# Nanobody mutations against a Planctomycetota UPF0033 domain-containing protein

The target was a UPF0033 domain-containing protein from Planctomycetota.

Target sequence: MSEKIKEIDLTGLKCPMPIVQLAKLMKQLDAGDEFTAFADDPAFCLDVEAWCNKTGHELLELQNDEKRLIAVIKKKEQ

Starting nanobody, numbered sequentially along the chain: DVQLQASGGGSVQAGGSLRLSCVASQNLSARAIVGWYRQVPGSQRERVALITSRGIHYAGSVEGRFTISRDNAKNSIYLQMNNLKPEDSAVYYCRAIWRESYWGQGTQVTVSS

Predicted complex (target, then binder):
């Protein structure tokens, strides 16, 4: 039995490290799994959108709340 | 600290309906991400429905049958479940995400054939 990772804290990391950590997380997830990422590097907004477009993962939410960015991502079905 | 209280679960025959409610102990931002998840014993918690700024997202197995909604004035999140199937039996958890994630305690839904 394994516990799914539903959240990942990327605050404090700067480009490219937030995306590197997301790529590592994807290796632990099954197709269709959803997770939430928190980040605070301003570059993350553009980087995560580009990464989802390139990989095919679905970006369900991207918010910027002054000091925190929140992304909700679903791993592609394939 | 935000507490979420889910209610409205119960037992119903297949084809029936239930409405789940979830009340937050404090005002949630209208921009908070809110949703419903479910879990059966031995499985991992899965998304049922989620409201984000990009739209409303449903699990494929419930689309067309379930409707998530929110009432910001009442700090409440709802899940209307129609045409229930035995496969929908689970503990249902509400969730709110605003700077961090908050979970309700869960409410049991049991659908008999």
């Amino acid at each position: 039995m394994s516990e799914k990772i539903k959240e990942i804290d990327l605050t404090g990391l700067k480009c490219p490290m937030p995306i590197v950590q997301l790529a590592k997380l994807m290796k632990q997830l099954d197709a269709g799994d959803e997770f939430t990422a928190f980040a605070d590097d301003p570059a993350f907004c553009l980087d995560v959108e580009a990464w989802c477009n390139k990989t095919g993962h679905e970006l369900l939410e991207l918010q910027n709340d002054e000091k925190r960015l929140i992304a909700v991502i679903k791993k592609k079905e394939q | 600290d935000v507490q979420l209280q889910a209610s409205g679960g119960g037992s119903v025959q297949a084809g029936g309906s239930l409405r789940l409610s979830c009340v937050a102990s404090q005002n949630l931002s209208a921009r908070a991400i809110v949703g419903w998840y479910r879990q059966v014993p031995g499985s991992q918690r899965e998304r049922v429905a989620l409201i984000t700024s990009r739209g409303i997202h449903y699990a494929g197995s419930v689309e067309g049958r379930f409707t998530i909604s929110r009432d910001n004035a009442k700090n409440s999140i709802y899940l209307q479940m129609n045409n229930l199937k035995p496969e929908d039996s689970a503990v249902y958890y509400c969730r709110a995400i605003w700077r961090e994630s908050y979970w309700g305690q869960g409410t049991q839904v049991t659908v008999s054939s």

All structures and binding outcomes here were computed, and none came from an assay.

## R95K+R99I+S101V

The R95K+R99I+S101V mutant, set against the starting design, was predicted to be a much weaker binder. Binder R95 had formed salt bridges with target E7 and E34, R99 had paired with target D65, and S101 had hydrogen-bonded to target E7. The mutant could not be placed reliably, perhaps because it matched these acidic residues less well. The starting design remained the parent.

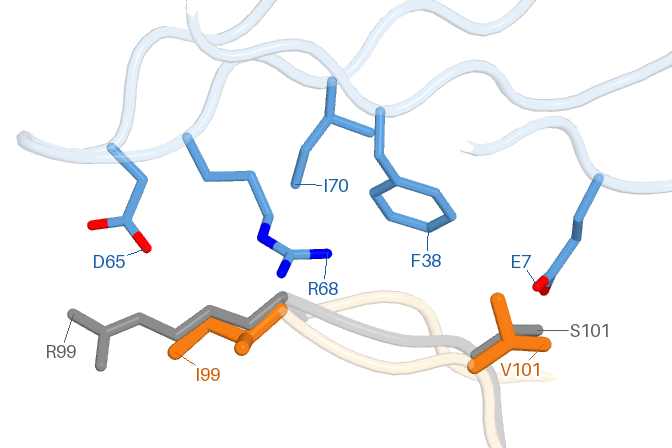
R99I and S101V on the parent's pose near target E7, D65 and R68, with old side chains gray, new ones orange and target residues blue. Here and below, any dashes link polar atoms that lie close in one sampled model; the text counts only contacts that most of the models share.

## I33P+W98Y+E100R

The predicted binding outlook for I33P+W98Y+E100R was strongly positive. Binder P33 packed against target E61 as isoleucine had, Y98 only grazed target D65, and R100, like the glutamate before it, skimmed target F38. Binder H57 gained a hydrogen bond to the target L60 backbone, while R99 lost its salt bridge with target D65.

These small shifts did not explain the size of the gain. Proline may have stiffened CDR1, or arginine may have suited the site's negative charge. This mutant became the parent.

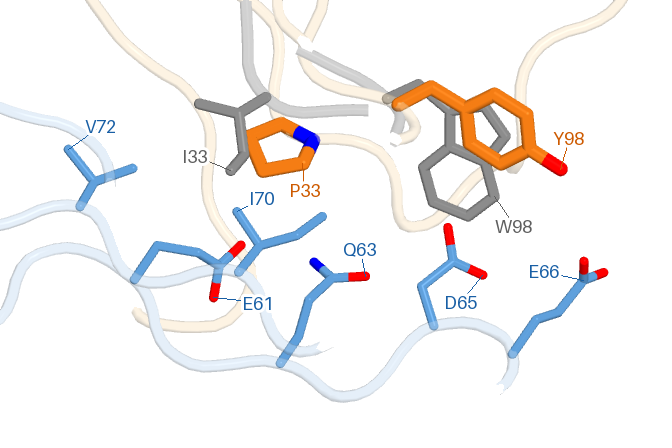
I33P and W98Y with target E61, Q63 and D65.

## P33R+T52G

Once P33R+T52G was made, the modelled interaction was severely undermined. Binder P33 and T52 had both rested against target E61, and T52 had also packed against target L60 and hydrogen-bonded to its backbone. No dependable pose emerged. Glycine removed the threonine's hydroxyl and methyl groups, and arginine may have been too long for the proline's space.

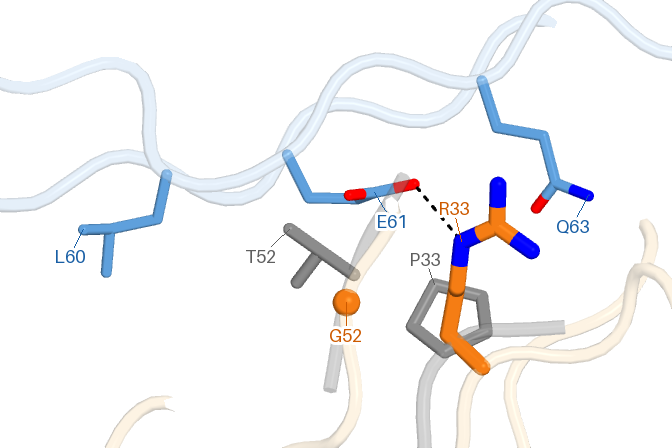
P33R and T52G with target L60, E61 and Q63.

## S53V+R99E

As I read the prediction, S53V+R99E was a large loss for binding. Binder V53 kept the backbone hydrogen bond to target E61 but lacked serine's side-chain bond, and binder T52 stopped packing against target L60. Binder E99 kept the backbone bond to target R68. The missing hydroxyl or the added negative charge could have been responsible.

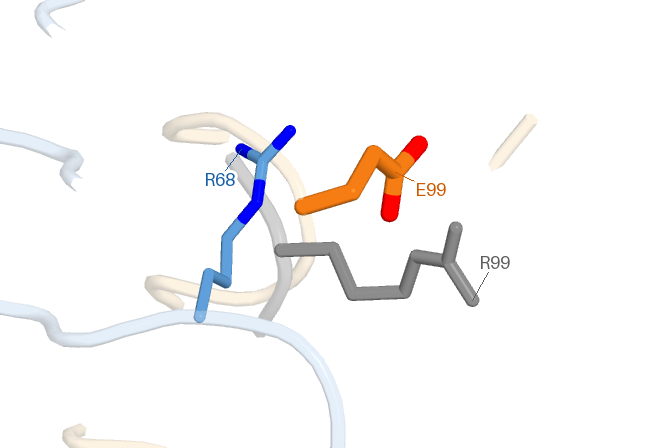
R99E with target R68.

## R54H+H57L

Following R54H+H57L, the nanobody was predicted to bind far more weakly. Binder R54 had paired with target E49, hydrogen-bonded to the target L59 backbone and lain along L59 through E61. Binder H57 had bonded to the target L60 backbone. The new contacts were uncertain, but histidine lacks arginine's reach, and a leucine side chain cannot hydrogen-bond.

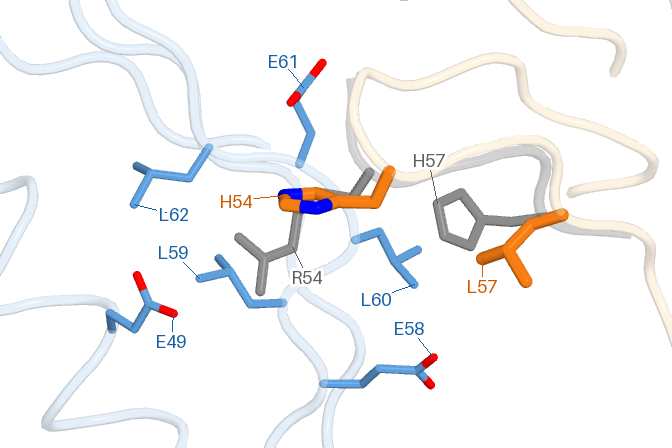
R54H and H57L on the parent's pose, with target E49, L59 and L60.

## Y98S+R99I+S101N

Set against the parent, Y98S+R99I+S101N was computed to be a much weaker binder. Binder S98 made only glancing contacts, I99 formed backbone hydrogen bonds with target D65 and R68, and N101 still bonded to target E7. However, binder R95 lost its salt bridge with E7, suggesting that the altered CDR3 disturbed a useful charge pair.

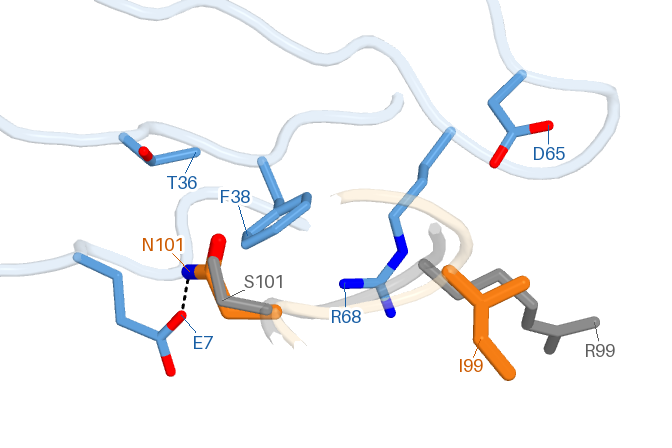
R99I and S101N with target E7, D65 and R68.

## R31P+S53N

For R31P+S53N, the modelled binding outlook was strongly negative. Binder positions 31 and 53 kept their backbone hydrogen bonds to target Q63 and E61, respectively. Proline gave up arginine's bond to the target N64 backbone, while asparagine exchanged serine's side-chain bond to E61 for one to the target L62 backbone. That new bond apparently did not compensate.

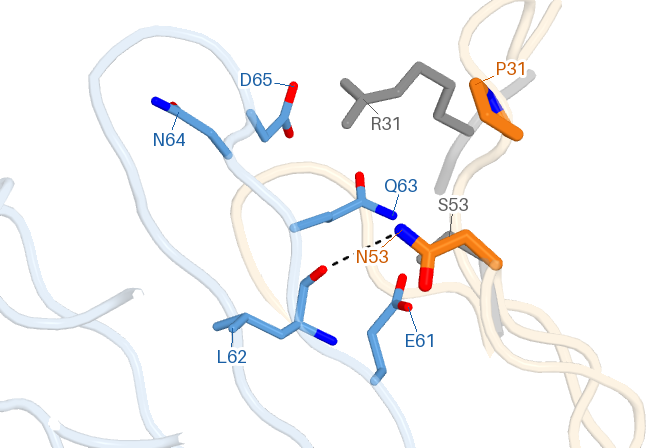
R31P and S53N with target E61, L62, Q63 and N64.

## P33I+S101T

With P33I+S101T in place, the predicted interaction was greatly weakened. Binder I33 still lay against target E61, and T101 added packing to the hydrogen bond with target E7. Elsewhere, binder Q44 met target E3, but Y37 lost its packing against target E34 and H57 its bond to the target L60 backbone. The cost may therefore have been indirect.

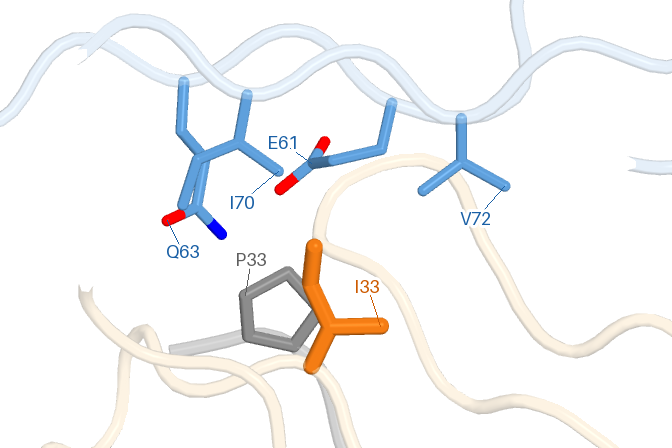
P33I with target E61, Q63, I70 and V72.

## T52A+R99S+S101E

In my reading, T52A+R99S+S101E was a major predicted loss. The mutant had no convincing placement, and it lacked the hydroxyls through which binder T52 and S101 had bonded to target L60 and E7. Glutamate at 101 may also have repelled E7. Binder R99 had bonded to target R68 through its backbone, so that mutation was harder to interpret.

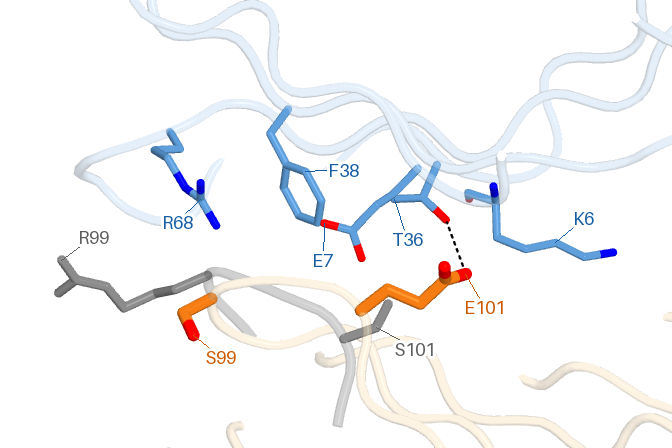
S101E and R99S with target E7, F38 and R68.

## R99L+S101W

After R99L+S101W, the nanobody was expected to bind much more weakly. The model was too uncertain to show whether binder position 99 kept its backbone bond to target R68. Tryptophan may have crowded the spot where the binder's small S101 had hydrogen-bonded to target E7.

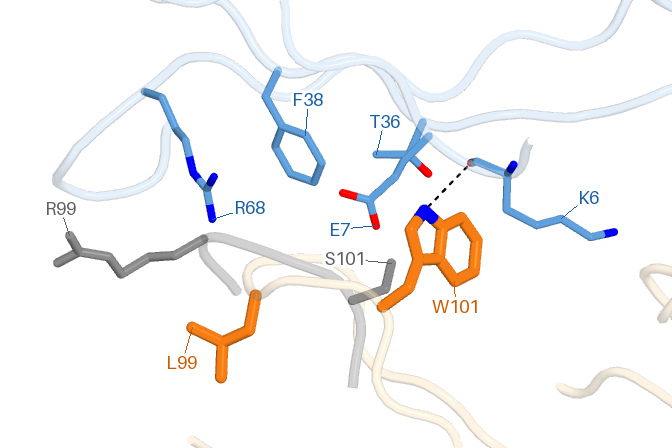
S101W and R99L with target E7, F38 and R68.

## A30S+P33I+Y98W

The A30S+P33I+Y98W mutant was a far weaker predicted binder than the parent. Binder position 30 made no lasting contact either way, I33 still met target E61, and W98 packed against target D65. Binder H57 again lost its bond to the target L60 backbone. Since this mutant restored I33 and W98 while keeping R100, E100R alone seemed unlikely to explain the earlier gain.

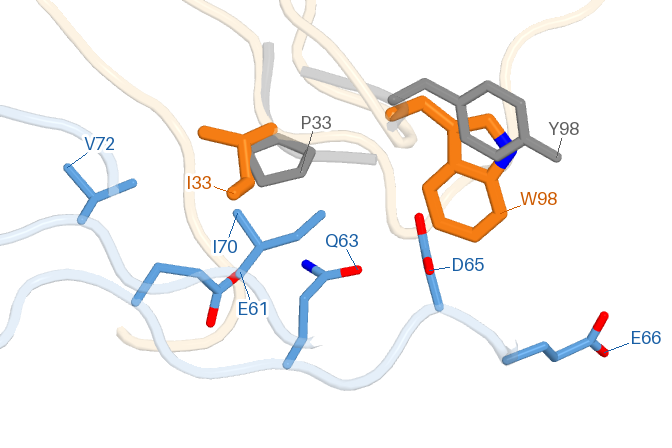
P33I and Y98W with target E61, Q63 and D65.

## R54Y+I97V+S101R

The computed binding outlook for R54Y+I97V+S101R was very unfavorable. Binder R54 had paired with target E49, I97 had packed against target F38 and I70, and S101 had bonded to target E7. With no trustworthy pose, the lost charge at 54, reduced hydrophobic reach at 97 and added bulk at 101 all remained plausible causes.

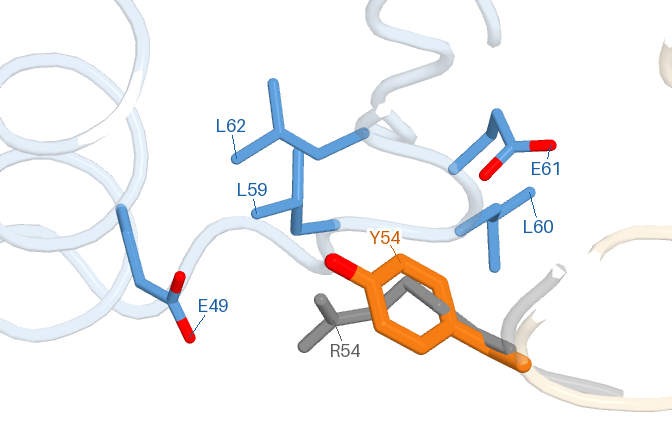
R54Y on the parent's pose, with target E49, L59 and L60.

## P33Q+S101K

Once P33Q+S101K was introduced, the predicted interaction was sharply undermined. Long, flexible side chains replaced binder P33 beside target E61 and binder S101 beside target E7, and their contacts could not be established. Lysine could in principle have paired with E7, so fit may have mattered more than charge.

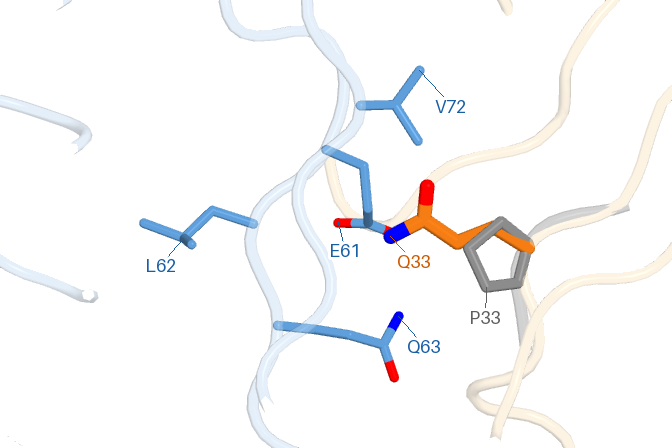
P33Q on the parent's pose, with target E61, Q63 and V72.

## A32T+Y98F

As I saw it, A32T+Y98F was a predicted gain for binding. Binder position 32 had no persistent target contact before or after. Whereas binder Y98 had brushed only target D65, F98 lightly touched target F38, D65, R68 and I70. Removing the hydroxyl may have suited this partly hydrophobic patch, or threonine may have supported CDR1, but such faint contacts left the cause open. This mutant became the parent.

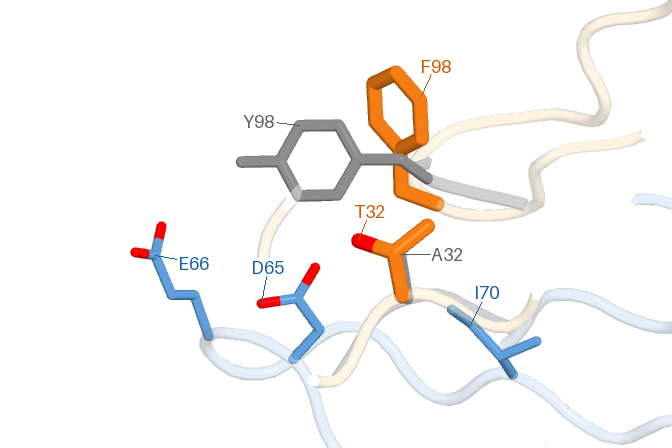
Y98F and A32T with target D65, E66 and I70.

## S53D+R95Q+F98I

Following S53D+R95Q+F98I, modelled binding was much weaker, with no reliable pose. Neutral glutamine could not reproduce binder R95's salt bridges with target E7 and E34, and aspartate put a negative charge where binder S53 had bonded to target E61. Both seemed poor electrostatic matches, although losing the binder's F98 ring may also have contributed.

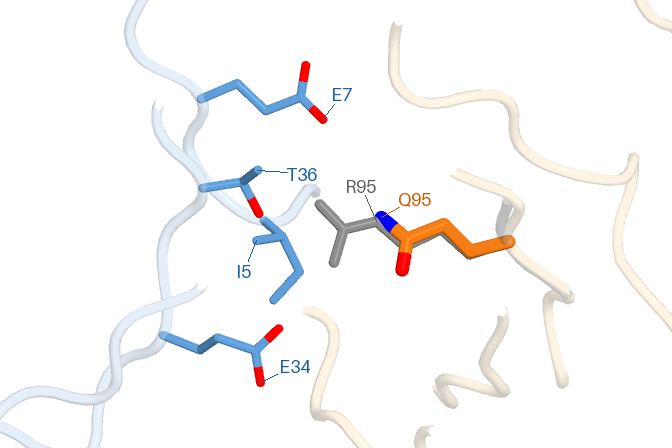
R95Q on the parent's pose, with target E7, E34 and T36.

## L50I+R95K

Compared with the parent, L50I+R95K was predicted to be a much poorer binder. Binder L50 had only grazed target V72, whereas R95 had linked target E7, E34 and T36. The mutant's placement was unresolved. Lysine kept the charge but probably could not span those partners like arginine's broad guanidinium group, though an effect of L50I could not be excluded.

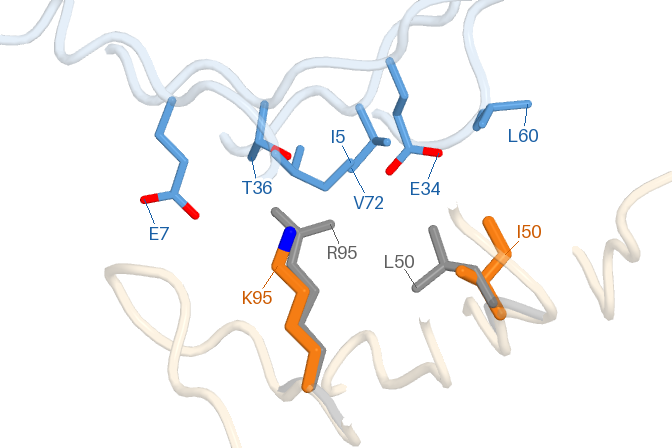
R95K and L50I on the parent's pose, with target E7, E34, T36 and V72.

## P33I+F98W

The predicted binding outlook for P33I+F98W was strongly negative. Binder I33 kept the packing against target E61, but W98 brushed only target D65. Binder Q44 and I97 gained packing against target K4 and T36, respectively, while binder Y37 and Q39 lost contact with target I5 and E3. The framework may have sat less favorably against the target's N-terminus.

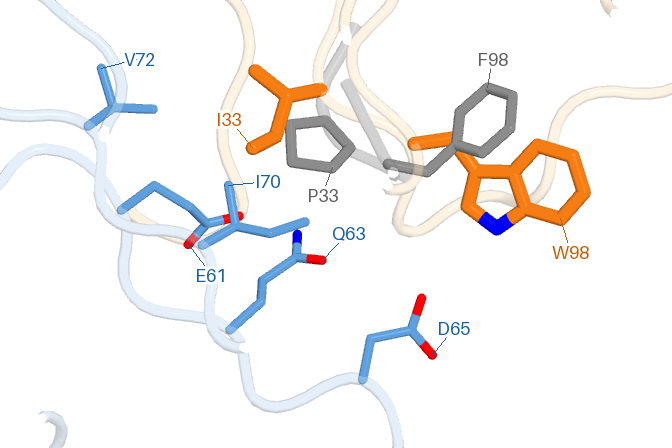
P33I and F98W with target E61, D65 and I70.

## P33D+R54W+R95Q

Once P33D+R54W+R95Q was made, the computed interaction was badly undermined, leaving no credible pose. Aspartate at binder position 33 may have repelled target E61, and tryptophan may have fitted poorly where binder R54 had followed target L59 through E61. Glutamine also removed the charge that had paired with target E7 and E34.

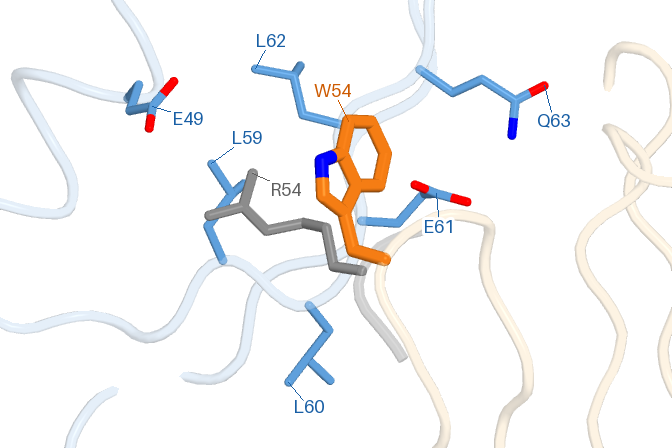
R54W on the parent's pose, with target E49, L59, L60 and E61.

## A32T+I33P+W98F+E100R

The best design carried A32T+I33P+W98F+E100R relative to the start and was predicted to bind far more strongly, with a confidently modelled interface.

Final sequence: DVQLQASGGGSVQAGGSLRLSCVASQNLSARTPVGWYRQVPGSQRERVALITSRGIHYAGSVEGRFTISRDNAKNSIYLQMNNLKPEDSAVYYCRAIFRRSYWGQGTQVTVSS

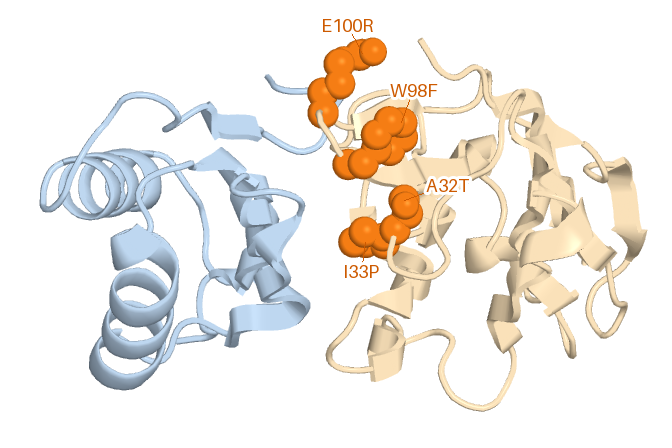
The final complex, with the target pale blue, the binder pale orange and side chains differing from the start as orange spheres.

## What the predictions favored

No mutation was tested alone, so the preferences at each position were inferences. The predictions favored arginine at binder position 95, facing target E7, E34 and T36, with a small hydroxyl-bearing S101 beside it. In the binder framework, Y37 and R47 also engaged target E34, while Q39, R45 and W103 lay against target E3, K4 and I5.

Along target L59 through E61, the favored binder side chains supplied hydrogen bonds and packing: the hydroxyls of T52 and S53, the long R54 and the H57 ring. R54 no longer paired with target E49 in the final model, so its fit along the strand may have mattered more. Hydrophobic binder I97 covered target F38, and the best combination had compact proline at 33 and phenylalanine at 98. Binder R99 had a less certain role, ending near the like-charged target R68.

The predictions argued against mutants that replaced binder R95 or those CDR2 residues, enlarged S101, restored I33, or placed acidic side chains beside target E7 or E61. They favored keeping the polar contacts intact while adjusting the neighboring CDR1 and CDR3 positions.